Redesigning a nanobody against a Mesorhizobium sigma-70 region 2 domain

The target, an RNA polymerase sigma-70 region 2 domain-containing protein from an unclassified Mesorhizobium: MPFKDKDLLPGQCGDEHLLGALRIMARQYRGGSAKSAEKLVELTLETAIEEYGRRPADMSLFRWLRAIMQRHLN

The starting nanobody, numbered sequentially along its chain: QVQLQESGGGLVQPGGSLRLSCAASGSTDSIFVMGWYRQAPGKQRELVAAILLSFFIKYADSVKGRFTISRDNAKNTVYLQMNSLKPEDTAVYYCTAGTYGGPGTYWGQGTQVTVSS

Predicted structure:
């Protein structure tokens, strides 16, 4: 079965929607600096790929990624 | 539920190559990350390579330039091309998958890679 035809959840296109949400979140934390926001997204993804084996089962993916991003703000 | 099946491990001489495959089945539409961890005897599991969000790739420093991860989304399969293999690459290699709404991370049963003369 090809994945080209989308049977995705309503209003969601998986990876692209999540990345867009992360970018919006990072811009809110870093104001109008697109470069600083993109770095924050990069750090978040770098940490997520290192730690996904330890994501709590009861934490949604978005909440988990937000917590990671917040760690990089402090 | 996601099930992961690894294949492609084996015995190879130093300098040789192997290609690992991991096929995912079940609720595969929820997978946002797939990758490979390895564990040598007496050592902790370590990340080898993973693909997050279909594009963001990370390699362990020890394998950069020698290993290549790729993903065929149509087949829900991830591959690890391992070139220039060294004895220190000897380990059980585990396929992993993280999901949007599931219990965190799924793990395969592992495939042995042995690099030895």
């Amino acid at each position: 079965m090809p994945f080209k035809d989308k049977d995705l959840l309503p209003g969601q296109c998986g990876d692209e929607h999540l990345l867009g949400a992360l970018r919006i979140m990072a811009r809110q934390y870093r104001g109008g600096s697109a470069k600083s926001a993109e770095k924050l997204v990069e750090l978040t993804l770098e940490t997520a790929i290192e730690e996904y084996g330890r994501r709590p089962a009861d934490m949604s993916l978005f909440r988990w990624l937000r917590a990671i991003m917040q760690r990089h703000l402090n | 539920q996601v099930q992961l099946q690894e294949s492609g491990g084996g015995l190879v001489q130093p300098g040789g190559s192997l290609r690992l495959s991991c096929a995912a089945s079940g609720s595969t539409d929820s997978i946002f990350v797939m990758g490979w961890y390895r564990q040598a005897p007496g050592k902790q599991r370590e990340l080898v390579a993973a693909i997050l969000l279909s594009f963001f790739i990370k390699y362990a420093d020890s394998v950069k330039g020698r290993f290549t991860i790729s993903r065929d989304n149509a087949k829900n399969t991830v591959y690890l091309q391992m070139n220039s293999l060294k004895p220190e690459d000897t380990a059980v290699y585990y396929c992993t998958a993280g999901t949007y709404g599931g219990p965190g991370t799924y793990w395969g049963q592992g495939t042995q890679v042995t690099v030895s003369s």

Every structure and outcome here is a computed prediction, with no experimental confirmation.

Weaker or stronger: the binder with serine in place of Leu52, alanine in place of Leu53 and isoleucine in place of Thr99? Prediction: weaker, so the starting design remains the incumbent, the best so far. In CDR2, Leu52 rests on the target's Ala48 and Ile49, and Leu53 on its Asp15 and Leu18. In CDR3, Thr99 makes a backbone hydrogen bond to the target's Arg55. The variant has no reliable pose. Shrinking two leucines plausibly removes hydrophobic contact, though no replacement can be singled out.

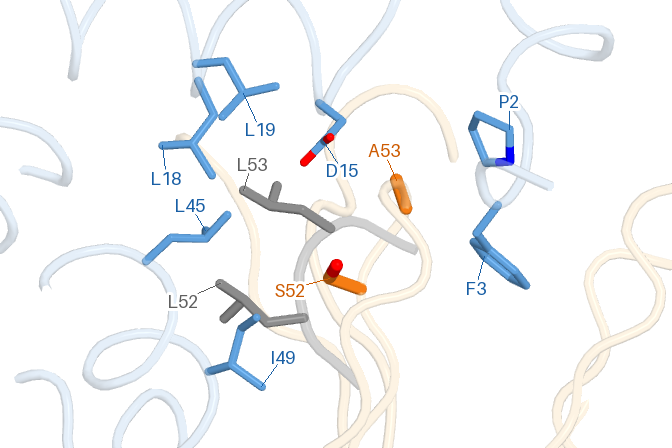
Ala53 and Ser52 near the target's Asp15, Leu18, Leu45 and Ile49, with old side chains gray, new ones orange and target residues blue. Dashes in these pictures mark polar contacts in a single prediction; the text counts only contacts that most of the models share.

What is the expected outcome of arginine in place of Ser54 in CDR2? Prediction: probably unchanged binding, and the incumbent stays. A hydrogen bond to the target's Asp15 becomes a salt bridge with some packing. The cost of desolvating charges and ordering a long side chain may cancel the benefit.

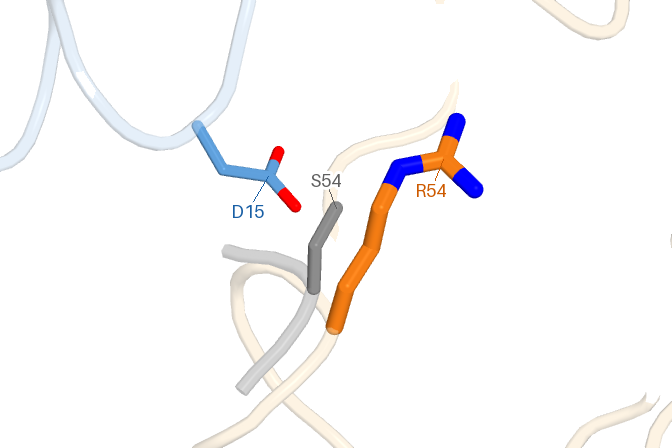
Arginine in place of Ser54, with the target's Asp15.

Is asparagine in place of Ser30 in CDR1 bad news for binding? Prediction: no, it is neutral, and it is not kept. Neither side chain touches the target consistently. The pose shifts, with the binder's Phe32 reaching the target's Tyr52 as Thr96 stops packing there, but these and other exchanges bring no net gain.

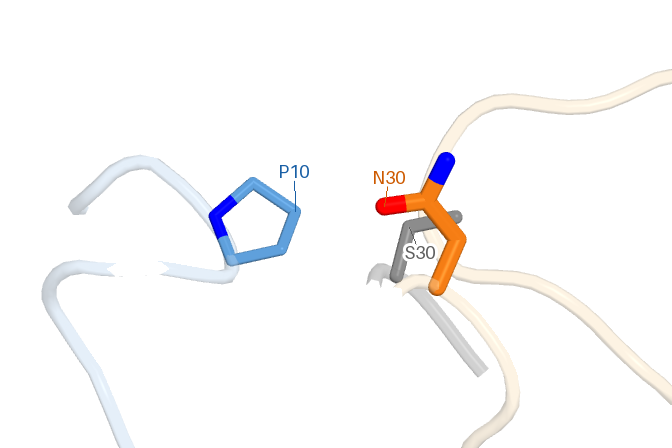
Asparagine in place of Ser30, with the target's Pro10.

Do tryptophan in place of Asp29, valine in place of Ser54 and proline in place of Gly98 improve binding, or are they a liability? Prediction: a severe liability, and the incumbent stays. Asp29 in CDR1 has no lasting contact, Ser54 bonds to the target's Asp15, and Gly98 in CDR3 grazes its Tyr52. No dependable pose emerges for the variant. Valine cannot supply serine's hydrogen bond and proline may distort the loop, but their effects cannot be separated from the tryptophan's.

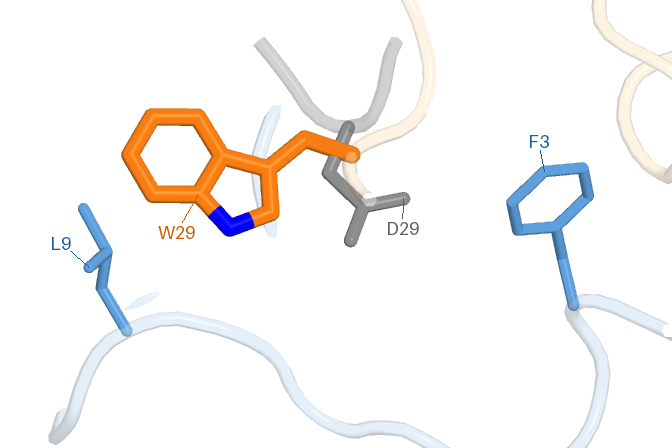
Tryptophan in place of Asp29, laid onto the earlier design's pose, with the target's Phe3 and Leu9.

Do tyrosine in place of Phe32 and glycines in place of Tyr100 and Pro103 reduce affinity? Prediction: no, affinity seems steady, and the incumbent stays. In CDR1, Tyr32 covers the target's Leu61 and Trp64 as phenylalanine does. In CDR3, Gly100 gives up tyrosine's contacts with the target's Gly14, Asp15, Leu18 and Leu61 but bonds through its backbone to Arg55. Position 103 only brushes the target's Ala57 either way. Tyr100 may matter less than its contacts suggest, unless the other changes compensate.

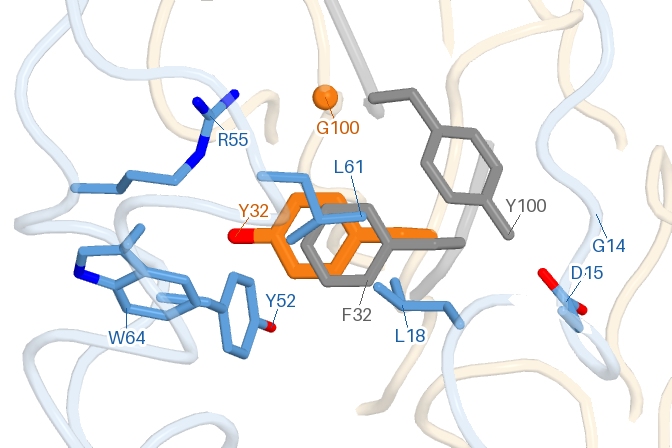
Gly100 and Tyr32 with the target's Asp15, Leu18, Arg55, Leu61 and Trp64.

Is it true that valine in place of Thr96 in CDR3 would leave binding unaffected? Prediction: yes, essentially, and it is not adopted. Valine has threonine's shape without its hydroxyl, so it still packs on the target's Tyr52 in a shifted pose but loses the hydrogen bond. That bond appears dispensable.

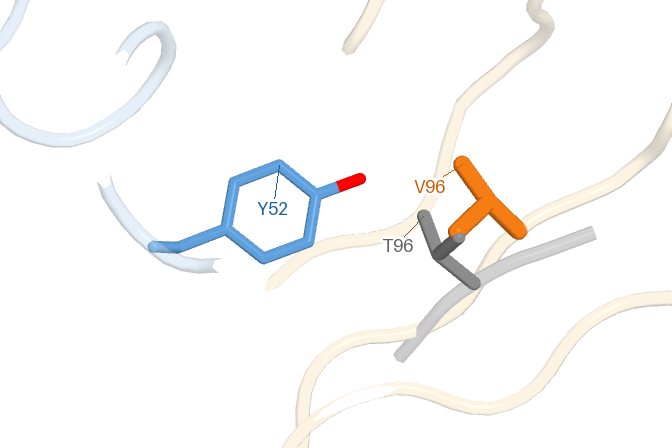
Valine in place of Thr96, with the target's Tyr52.

Weaker or stronger: the binder with arginine in place of Gly102 in CDR3? Prediction: stronger, and this becomes the incumbent. Glycine skims the target's Ala57, and arginine only skims its Arg55. As the pose moves, the binder's Phe32 gains the target's Tyr52, Phe56 gains Glu42, and Tyr100 makes a backbone bond to Arg55, while some other packing is lost. The same gains accompany the neutral Ser30 replacement, so contacts do not readily explain this result.

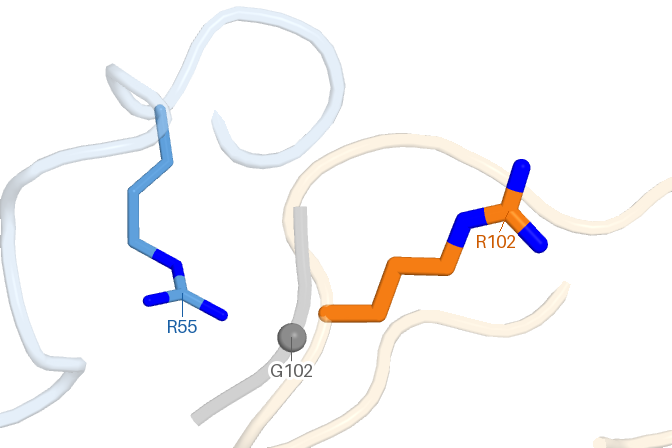
Arginine in place of Gly102, with the target's Arg55.

What is the expected outcome of asparagine in place of Ser30 on this new incumbent? Prediction: probably unchanged binding, so serine stays. Neither residue finds a steady partner on the target.

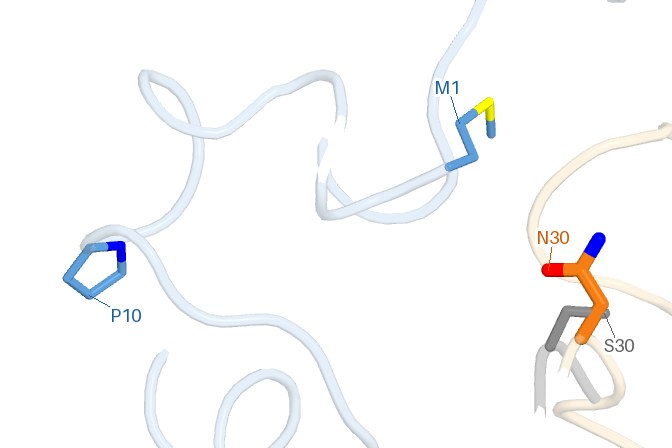
Asparagine in place of Ser30, with the target's Met1 and Pro10.

Are glutamine in place of Leu52, methionine in place of Leu53 and tryptophan in place of Phe56 bad news? Prediction: yes, binding suffers badly, and the incumbent stays. In the incumbent, Leu52 and Phe56 together cover the target's helix at Glu42, Leu45, Glu46, Ala48 and Ile49, while Leu53 meets Asp15 and Leu18. The variant cannot be placed with confidence. A polar amide and a larger ring may fit this hydrophobic patch poorly, although the step isolates neither.

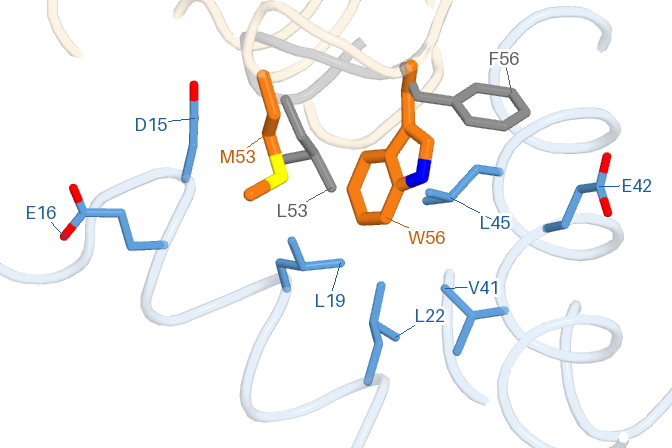
Trp56 and Met53, laid onto the earlier design's pose, with the target's Asp15, Leu19, Glu42 and Leu45.

Does serine in place of Tyr100 improve binding, or is it a liability? Prediction: it improves binding, giving a new incumbent. Serine loses the hydrogen bonds to the target's Asp15 and the packing on Leu18, but keeps contact with Leu61 and the backbone bond to Arg55. Fewer contacts do not explain a gain. Perhaps a small residue lets CDR3 settle more easily, which would also fit the earlier tolerance of glycine here.

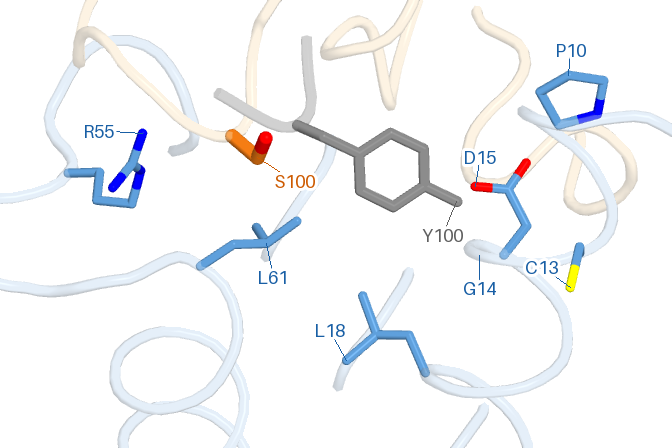
Serine in place of Tyr100, with the target's Asp15, Leu18, Arg55 and Leu61.

Do alanine in place of Gly98, arginine in place of Gly101 and glycine in place of Pro103 reduce affinity? Prediction: yes, affinity seems to decrease, and none is kept. Ala98 turns a glancing contact with the target's Tyr52 into packing. However, Arg101 loses glycine's backbone bond to the target's Arg55, and Gly103 loses the packing that proline now makes on Arg55 and Ala57. The looser hold on this target loop is a likely cause.

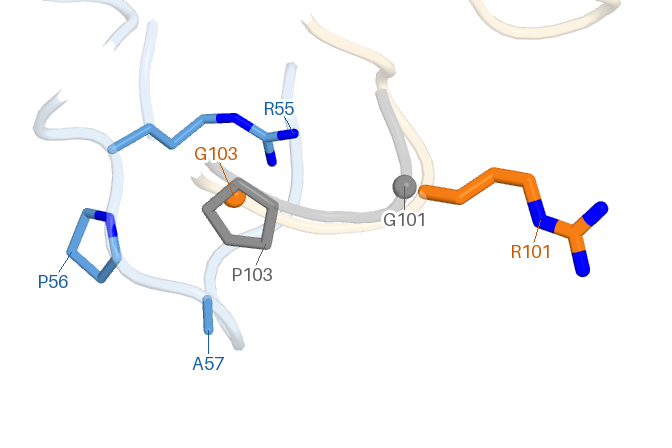
Gly103 and Arg101 with the target's Arg55, Pro56 and Ala57.

Is it true that glycine in place of Pro103, on its own, would leave binding unaffected? Prediction: no, binding would drop sharply, so proline stays. Packing on the target's Arg55 and Ala57 dwindles to a faint touch on Ala57, and the pose shifts. Proline probably supplies both a contact surface and loop stiffness. Its removal is tolerated in the earlier combination with Tyr32 and Gly100, perhaps because it hardly engages the target at that stage.

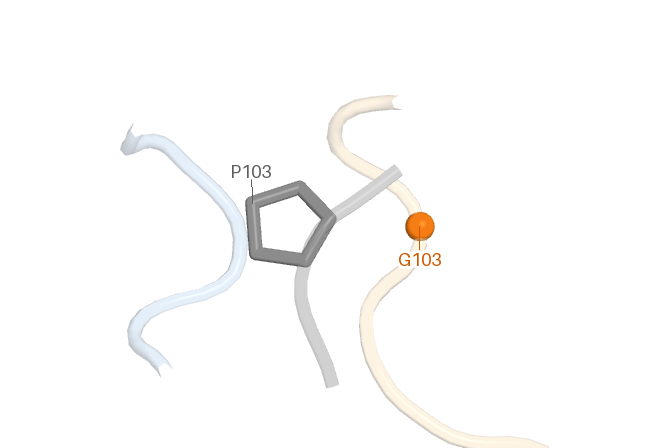
Glycine in place of Pro103, with the old binder laid onto the new pose and no target residue near enough to draw.

Weaker or stronger: the Ser100 incumbent with asparagine in place of Ser30? Prediction: neither, and the incumbent stays. Both small polar residues again lack a stable contact with the target.

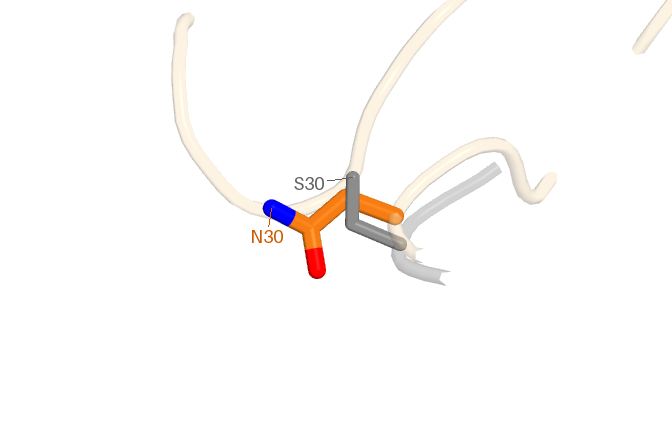
Asparagine in place of Ser30, with no target residue near enough to draw.

What is the expected outcome of phenylalanine in place of Pro103? Prediction: probably much diminished binding, and it is discarded. The pose moves, and the aromatic ring makes no lasting contact where proline meets the target's Arg55 and Ala57. Since both smaller and larger residues lose out, proline's compact shape and backbone constraint seem more important than hydrophobic bulk.

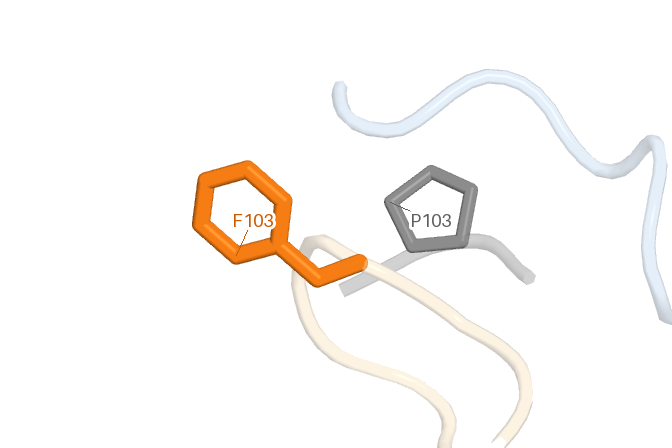
Phenylalanine in place of Pro103, with the old binder laid onto the new pose and no target residue near enough to draw.

Are isoleucine in place of Leu52, valine in place of Phe55 and alanine in place of Gly98 bad news? Prediction: no, binding rises, and all three enter the incumbent. In CDR2, Ile52 keeps the target's Leu45, Ala48 and Ile49, and Val55 keeps its Leu19. Ala98 adds packing on the target's Tyr52. The binder's Leu53 also gains the target's Leu19 and Leu45, and Ser30 bonds to Asp15. Reshaping side chains while keeping them hydrophobic may tighten the fit, but the credit belongs to the set.

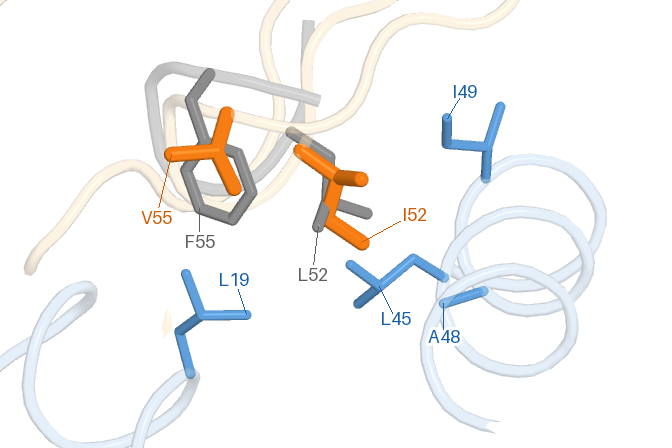
Ile52 and Val55 with the target's Leu19, Leu45, Ala48 and Ile49.

Does asparagine in place of Ser30 improve binding or become a liability, now that serine has a partner? Prediction: neither, and serine stays. Asparagine gives up the hydrogen bond to the target's Asp15 and only brushes Gly11, suggesting that the bond contributes little.

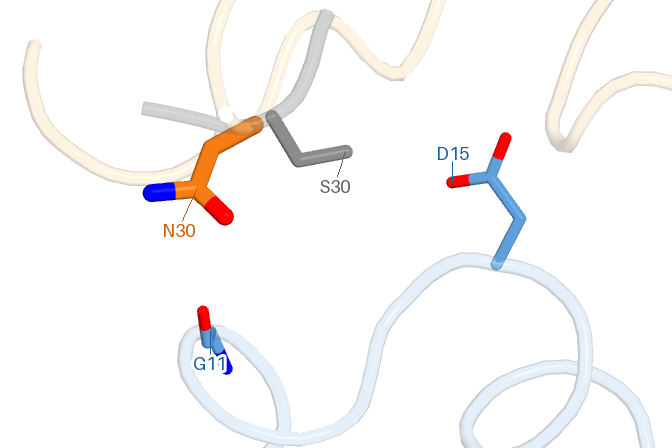
Asparagine in place of Ser30, with the target's Gly11 and Asp15.

Does glycine in place of Pro103 reduce this incumbent's affinity? Prediction: yes, affinity seems to fall steeply, and proline is retained. Contact with the target's Arg55 and Ala57 disappears. Further away, the binder's Phe32 loses the target's Tyr52 and Ile52 loses Ala48, as though the proline helps seat the other loops too.

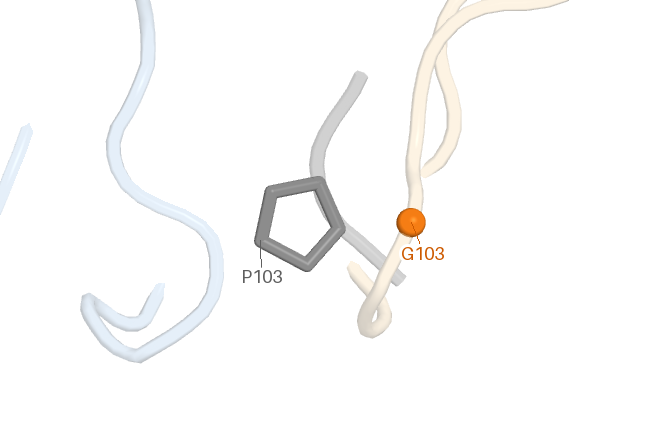
Glycine in place of Pro103, with the old binder laid onto the new pose and no target residue near enough to draw.

Is it true that alanine in place of Thr105 in CDR3 would leave binding unaffected? Prediction: yes, essentially, and the incumbent stays. Both residues pack on the target's Tyr52, so a methyl group seems sufficient here.

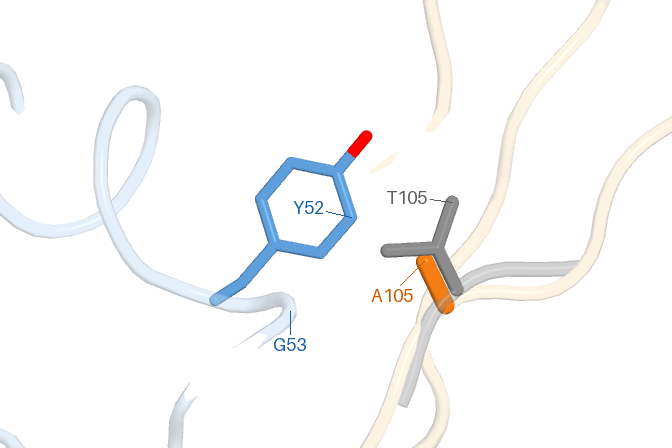
Alanine in place of Thr105, with the target's Tyr52 and Gly53.

Weaker or stronger: the binder with alanine in place of Leu53 alone? Prediction: far weaker, so leucine stays. Leucine spans the target's Asp15, Leu19 and Leu45, whereas alanine reaches only Asp15. The binder's Phe32 also trades the target's Tyr52 and Trp64 for Leu18 and Leu65. Leu53 appears to be a hydrophobic anchor between helices, which may also account for part of the loss in the first step.

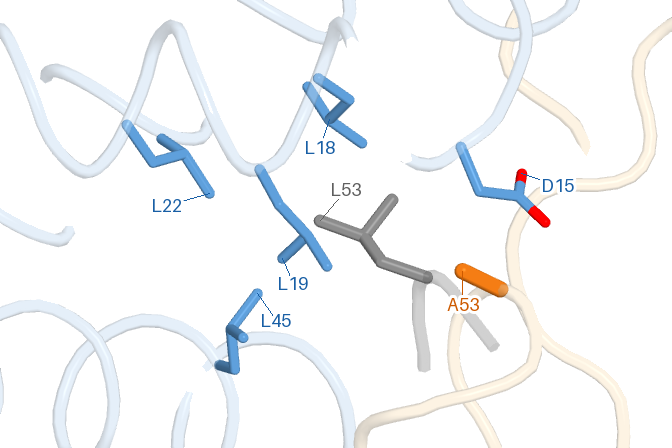
Alanine in place of Leu53, with the target's Asp15, Leu19 and Leu45.

The best design overall carries Ile52, Val55, Ala98, Ser100 and Arg102, and is predicted to bind far better than the start, with a confidently modelled interface: QVQLQESGGGLVQPGGSLRLSCAASGSTDSIFVMGWYRQAPGKQRELVAAIILSVFIKYADSVKGRFTISRDNAKNTVYLQMNSLKPEDTAVYYCTAATSGRPGTYWGQGTQVTVSS

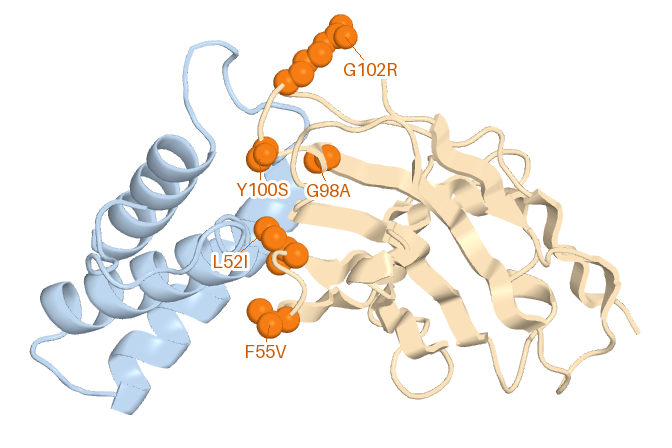
The final complex, with the target pale blue, the binder pale orange and side chains that differ from the start as orange spheres.

For this target, the predictions favor a hydrophobic CDR2, with Ile52, Leu53, Val55 and Phe56 covering the target's Leu19, Leu45, Ala48 and Ile49, and the binder's Lys58 pairing with the target's Glu46 and Glu50. An aromatic residue at binder position 32 suits the target's Leu61 and Trp64, while small side chains at 96, 98 and 105 suffice beside its Tyr52. In CDR3, they favor serine at 100, arginine at 102 and proline at 103, with the backbone of residues 99 to 101 bonding to the target's Arg55. Extra polar contacts to the target's Asp15 seem to offer little. The clearest things to avoid are shrinking Leu53 and replacing Pro103 once it packs on the target. Polar residues at binder position 52 also look risky, though they appear only in combinations.